# Side-chain swaps in a nanobody against a Bacillus MpsC domain protein

The target was the Na+-translocating membrane potential-generating system MpsC domain-containing protein from Bacillus sp. SJS.

Target sequence: MLFFYRGDRMSKGEMEDIISRLITKWEKEYLGRGPLQVKTSILDHAVLVVLKGVLTPAEQKISETESGLLSVKKIRAELVESGADELKQIVSSATGMEIMSFHTDISTRTGERVMVFLMG

Starting nanobody, numbered sequentially rather than by an antibody scheme: QVQLQESGGGLVQAGGSLRLSCAASGSTSSIFMMDWDRQAPGKQRELVATILKGGLTLYADSVKGRFTISRDNAKNTVYLQMNSLKPEDTAVYYCNARVRLGRFVIDTYWGQGTQVTVSS

The predicted pose of the binder on its target:
Amino acid sequence: MLFFYRGDRMSKGEMEDIISRLITKWEKEYLGRGPLQVKTSILDHAVLVVLKGVLTPAEQKISETESGLLSVKKIRAELVESGADELKQIVSSATGMEIMSFHTDISTRTGERVMVFLMG
Amino acid sequence: QVQLQESGGGLVQAGGSLRLSCAASGSTSSIFMMDWDRQAPGKQRELVATILKGGLTLYADSVKGRFTISRDNAKNTVYLQMNSLKPEDTAVYYCNARVRLGRFVIDTYWGQGTQVTVSS
Repeated sequence: MLFFYRGDRMSKGEMEDIISRLITKWEKEYLGRGPLQVKTSILDHAVLVVLKGVLTPAEQKISETESGLLSVKKIRAELVESGADELKQIVSSATGMEIMSFHTDISTRTGERVMVFLMG
Repeated sequence: QVQLQESGGGLVQAGGSLRLSCAASGSTSSIFMMDWDRQAPGKQRELVATILKGGLTLYADSVKGRFTISRDNAKNTVYLQMNSLKPEDTAVYYCNARVRLGRFVIDTYWGQGTQVTVSS
């Protein structure tokens, strides 16, 4: 009996794309809107994800003052922290690796979010 | 080490439904991801749907809302329920499974394909 085996290796780029698409889906479903762009980079001991276009027009307007900026950052941190376990599960499911910690922040000036998943 | 057997293809009228099956055998415990791809004559192979071990799914935009990927873990079988079929869904549909052999070592196994033909 012959095993049917194509021999193609899944490239790092394919894995990065899958993570980006899953995180885009999570943002749409969990936060009610998706980012404009998601880019994932798999590093030796971390997965880095950069999301662009994560602020609503209302959040952009509120961020025009210093106090509004701090409020948007705080609210966004709380929303993403509440979903941290799901985000770690997305990355662990795609990579097969245990995610030891998750770190994230948003730039209200650029409307970008950085996510860093540290691996064991 | 993994063998895949597709079934369920055939001829169907536009607006109809088909259910494809992909049964996996062999060393199936290492499968972390299974996909349905399709290839129409003269076109590049395209991803149709993905299901990860944890149950997360992705769909091509062209099939969202019409196709559903699912898994029966007891039978090691992945299904593609295709509803509201259109002539442009005509293609050979391929199942594939991705097997993690090491941290960054992933093999892909393909089935032989099953023909789906949608007549107008």

All structures and binding effects described here were computed, and none was measured.

## F104M/V105L

F104M/V105L left the binder's predicted hold on the target far looser than that of the starting design. Both CDR3 residues had made only glancing contact, F104 with target D44 and V105 with target R9. The variant could not be placed reliably on the target, and such light contacts did not explain so large a loss. The starting design remained the baseline.

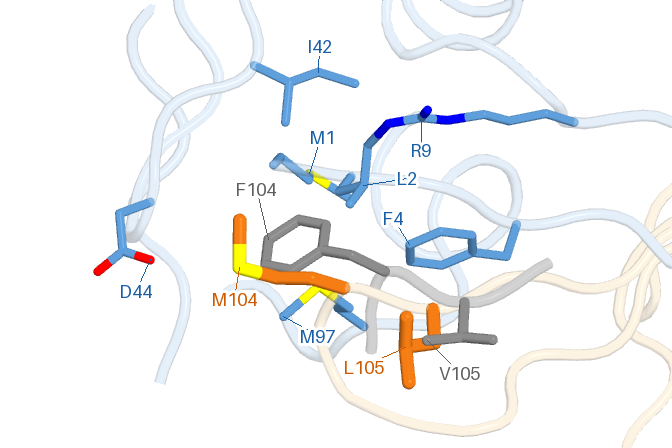
F104M/V105L near target R9, I42, D44 and M97, with old side chains in gray, new ones in orange and target residues in blue. These views use one predicted model apiece and draw its polar contacts as dashes; the text counts only contacts that most of the models share.

## K53R/I106V

Predicted affinity following K53R/I106V turned out about the same. Neither lysine nor arginine at CDR2 position 53 kept a lasting contact with the target. In CDR3, V106 still packed against target M10 but lacked the backbone hydrogen bond that I106 had made to it, while binder F104 picked up target I42. The loss and the gain may have offset each other, and neither swap was kept.

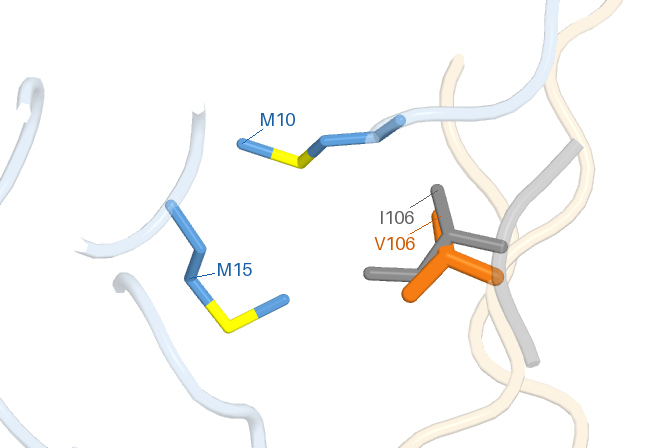
I106V beside target M10 and M15.

## R103G

The R103G variant was predicted to bind the target better. This CDR3 arginine had rested against target M97 and hydrogen-bonded to the backbone of target G120, whereas glycine only brushed target T95.

New packing appeared elsewhere: binder F104 on target I42, binder Y109 on target R6, and binder Q112 on target F3. Glycine allows backbone angles that other residues disfavor, so the loop may have settled in a way that was worth more than the arginine's own contacts. R103G became the baseline.

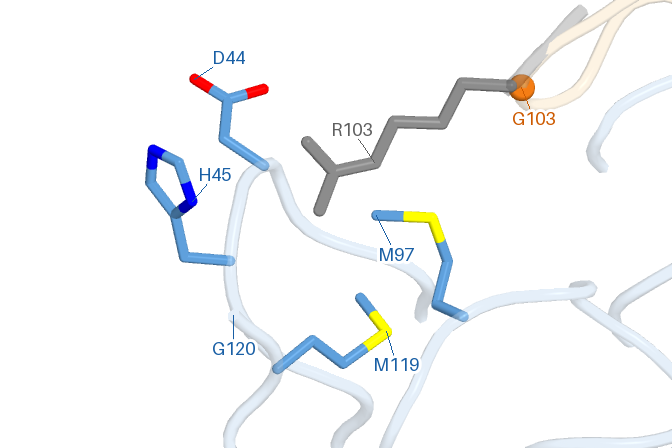
R103G with target D44, H45, M97, M119 and G120.

## R98K/D107L

When the binder underwent R98K/D107L, its complex with the target was expected to form less readily. In CDR3, K98 kept the packing against target M10 but lost the salt bridge to target E14. Binder D107 had formed salt bridges with target R6 and R9, while leucine merely lay against R9.

The backbone hydrogen bond between binder T108 and target G7 also went, as did packing by binder Q3 and V105. Lost charge pairing was a plausible cause, though the blame could not be divided between the swaps. Both were dropped.

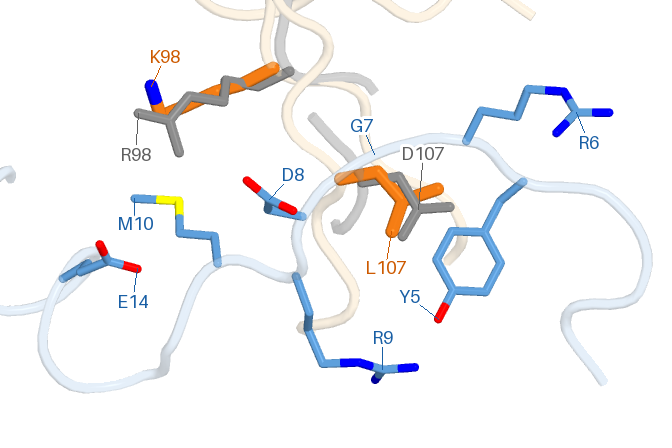
R98K/D107L with target residues Y5 through M10, and E14.

## M33Y/L58E

With M33Y/L58E in place, the target was engaged far worse than by the baseline, according to the prediction. M33 in CDR1 had touched target I18, and L58 in CDR2 had sat against target R21 and L22, all on a helical stretch.

No dependable arrangement of the complex emerged afterward. A bulky ring and a new charge could each have disturbed this largely nonpolar packing, but the variant did not separate their effects. The baseline stayed as it was.

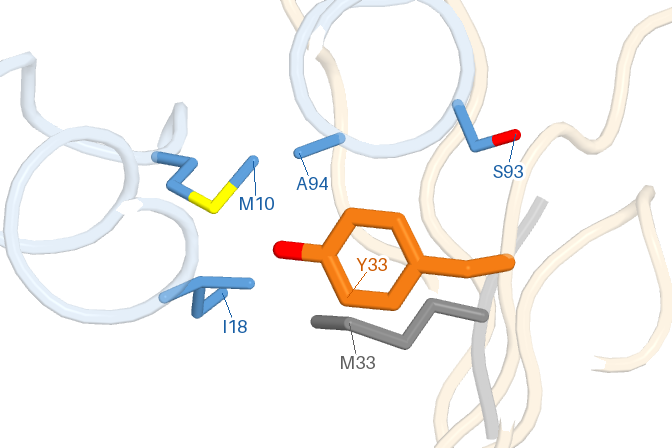
M33Y among target M10, I18, S93 and A94.

## F32R

Think of F32R as a large downgrade to predicted binding. F32 in CDR1 had only grazed target M10, S93 and A94, yet with arginine there the nanobody had no trustworthy placement. One possible reading was that a long, charged side chain fitted poorly beside residues that offered it no acidic partner. The swap was discarded.

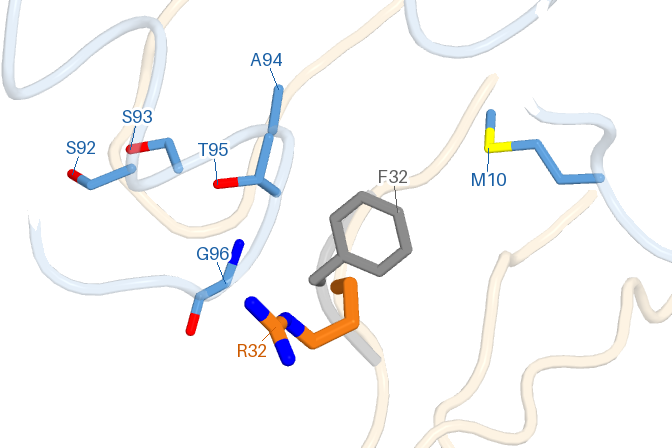
F32R laid onto the earlier design's pose, near target M10 and S92 through G96.

## R100G/G103E

R100G/G103E left the modelled grip on the target much looser than the baseline's. R100 in CDR3 had hydrogen-bonded to the backbone of target A94 and T95 and packed against T95 and G96. Glycine kept none of this, although binder E103 reached target M97.

The nanobody shifted, gaining some packing through F32, L52 and F104. It lost the hydrogen bond from its T57 to target K25, the contact of its L58 with target R21, and the salt bridge from its R98 to target E14. Arginine suits the exposed carbonyls at a helix end, so R100 may have been an anchor, but its removal was not tested alone. Neither swap was kept.

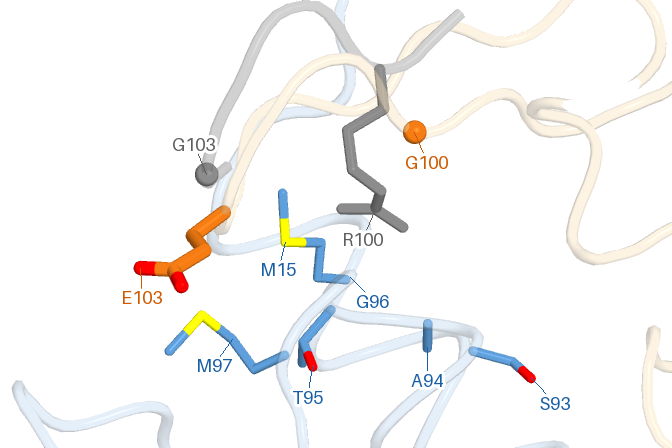
R100G/G103E with target M15 and S93 through M97.

## L58M

Computed affinity following L58M turned out far lower. Leucine had packed against target R21 and L22, and the methionine variant found no convincing binding position. Since methionine is also nonpolar and similar in size, greasiness alone did not seem sufficient here. The helix surface may have needed leucine's branched, less flexible shape, and the baseline kept L58.

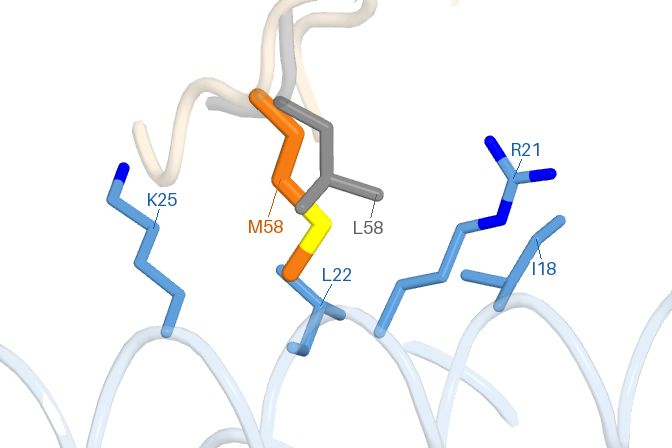
L58M superimposed on the earlier design's pose, with target I18, R21, L22 and K25.

## G55N/T108S

The G55N/T108S variant bound the target better in the prediction. Position 55 in CDR2 had no persistent target contact before or after. In CDR3, S108 preserved threonine's hydrogen bonds to the backbone of target G7 and D8 and added packing against G7, while binder Y109 lost touch with target R6.

Removing threonine's methyl group may have let the chains lie closer, although an indirect effect of N55 was also possible. Both swaps joined R103G in the baseline.

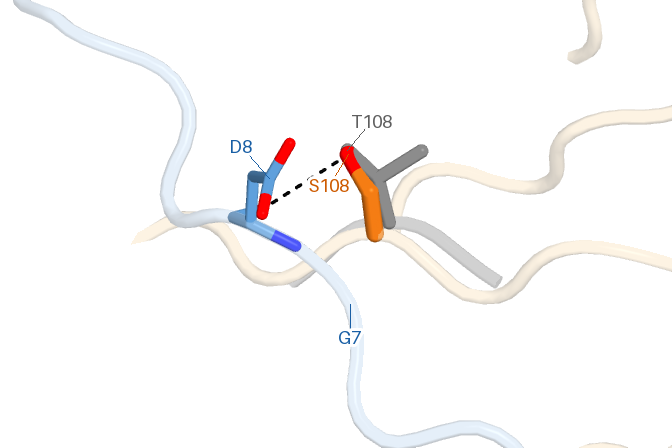
T108S alongside target G7 and D8.

## F32L/I106V

Once the binder carried F32L/I106V, the complex was predicted to form more readily. L32 packed against target T95, where phenylalanine had only skimmed nearby residues. V106 retained both the packing and the backbone hydrogen bond with target M10.

Binder R100 traded its hydrogen bond to the backbone of target A94 for one to G96 and stopped packing on T95, and binder S108 lost a hydrogen bond to target D8. The earlier neutral variant containing I106V hinted that the compact, nonpolar L32 was the useful part, but that variant had a different partner swap and background. Both swaps were carried into the baseline.

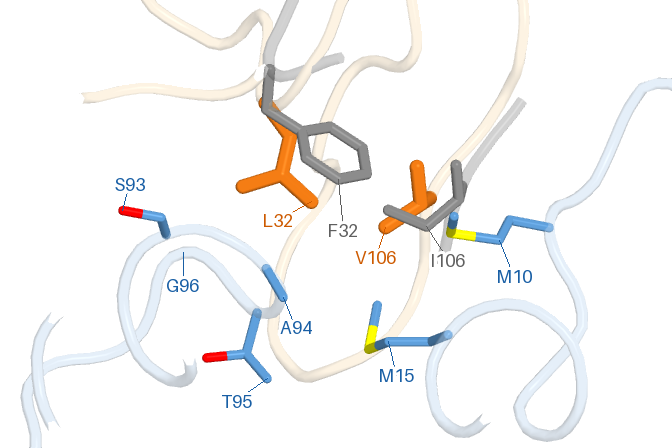
F32L/I106V with target M10, M15 and S93 through G96.

## V105L

With V105L in place, the target was predicted to be engaged about as well as by the baseline. Valine had packed against target R9, and leucine made only faint contact with it, which suggested that this packing contributed little. The result also cast suspicion on F104M in the first variant, although the surrounding loop had since changed. V105 stayed.

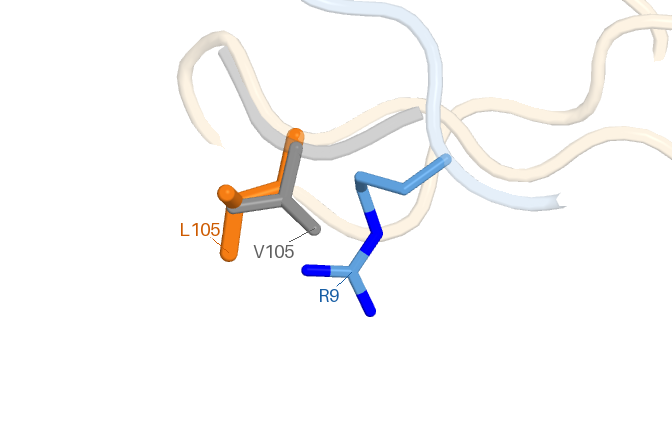
V105L next to target R9.

## L52G/L58R

L52G/L58R amounted to a severe downgrade to computed binding. These CDR2 leucines had together spanned neighboring helices, with L52 against target L22, S93 and A94, and L58 against target I18, R21 and L22.

The variant yielded no reliable complex. Glycine removed a nonpolar side chain, and arginine would have brought positive charge close to target R21, so either could have done the damage. Both leucines were retained.

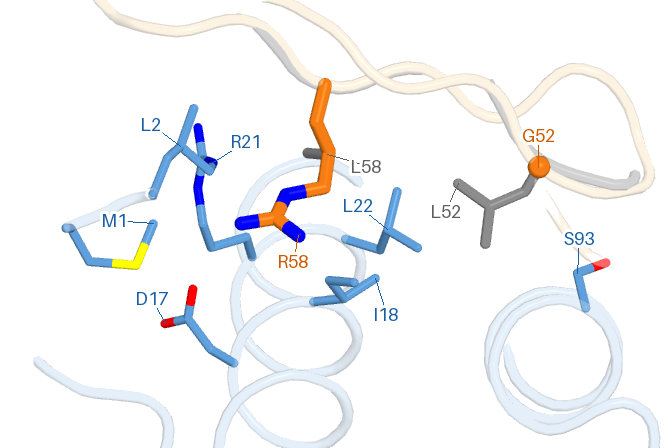
L52G/L58R laid onto the earlier design's pose, near target I18, R21, L22 and S93.

## L58E

L58E alone left the binder's predicted hold far looser than the baseline's. Glutamate still touched target L22 but no longer I18 or R21. Binder L52 also came away from target L22, and binder T57 lost a hydrogen bond to target K25.

An acid might look attractive near target R21 and K25, but no salt bridge appeared. Taken with L58M, this suggested that the site depended on leucine's particular nonpolar fit. The swap was not adopted.

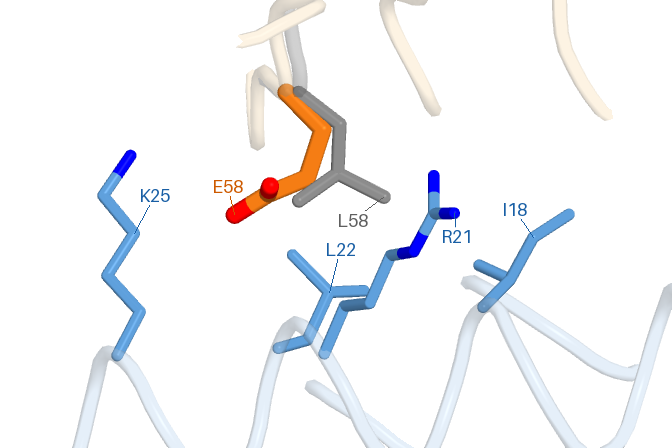
L58E with target I18, R21, L22 and K25.

## D35E/K53E

Expected affinity following D35E/K53E came out essentially unchanged. D35 in CDR1 had formed a salt bridge with target R6, whereas E35 only brushed target I18. Binder position 53 kept its hydrogen bond to target S93 despite the charge reversal, as was reasonable for a bond made through its backbone. The contacts did not show why losing the salt bridge cost so little. The baseline was left alone.

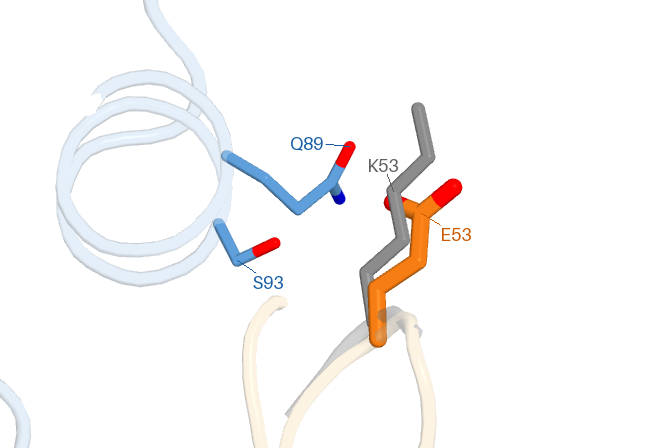
K53E near target Q89 and S93.

## V106F

The V106F variant was predicted to bind the target worse. Phenylalanine kept the backbone hydrogen bond and packing with target M10 and also reached target M15 and T95, but the nanobody moved.

Binder R98, R100 and F104 found new packing partners. Meanwhile, binder M33 left target M10, binder R100 lost its hydrogen bond to target G96, and binder S108 stopped packing against target D8. The ring probably took up too much room at a site that accepted valine and isoleucine. V106 was kept.

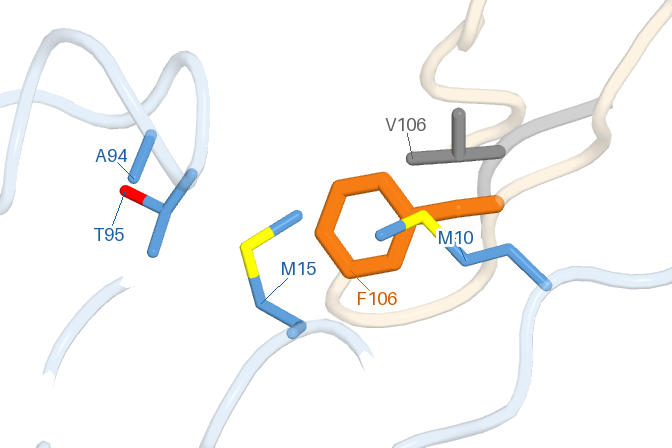
V106F among target M10, M15, A94 and T95.

## F104P

With the binder changed to F104P, the modelled complex formed less readily. By this stage F104 was nestled against target I42, T95 and M97, and proline held no lasting contact in its place. The binder shifted, its L32 losing target T95 and its R100 losing target G96. Both the missing aromatic surface and proline's constraint on the loop could have contributed. The swap was dropped.

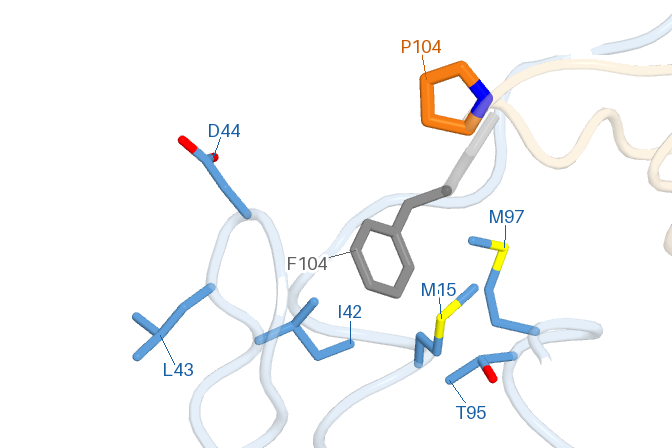
F104P with target M15, I42, L43, D44, T95 and M97.

## F32L/G55N/R103G/I106V/T108S: what the target favored

The best design combined these swaps and was predicted to bind far better than the starting nanobody, with a confidently modelled interface.

Final sequence: QVQLQESGGGLVQAGGSLRLSCAASGSTSSILMMDWDRQAPGKQRELVATILKGNLTLYADSVKGRFTISRDNAKNTVYLQMNSLKPEDTAVYYCNARVRLGGFVVDSYWGQGTQVTVSS

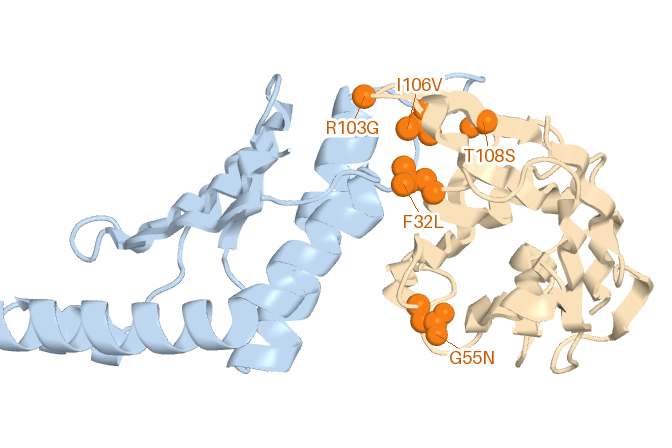
The whole final complex, with the target in pale blue, the binder in pale orange and the side chains that differ from the start as orange spheres.

On the target's helices, the predictions favored closely fitting nonpolar side chains. The clearest case was binder L58 against target I18, R21 and L22, supported by binder M33, L52 and L56, with binder T57 hydrogen-bonding to target K25. Around target T95 to M97, the favored binder had leucine at 32, arginine at 100, glycine at 103 and an aromatic F104 that also reached target I42.

Along the target's R6 to M10 loop, the predictions favored modestly sized residues that paired backbone to backbone, namely binder V106 and S108. Complementary charges flanked them, with binder R98 meeting target E14, binder D107 meeting target R9, and binder D35 and D37 meeting target R6. Binder positions 35, 53 and 105 tolerated some change.

The predictions argued against replacing binder L58, even with methionine, and against arginine at 32, a bulky ring at 106 or proline at 104. On the less direct evidence of paired swaps, they also favored leaving binder M33, L52, R98, R100 and D107 in place.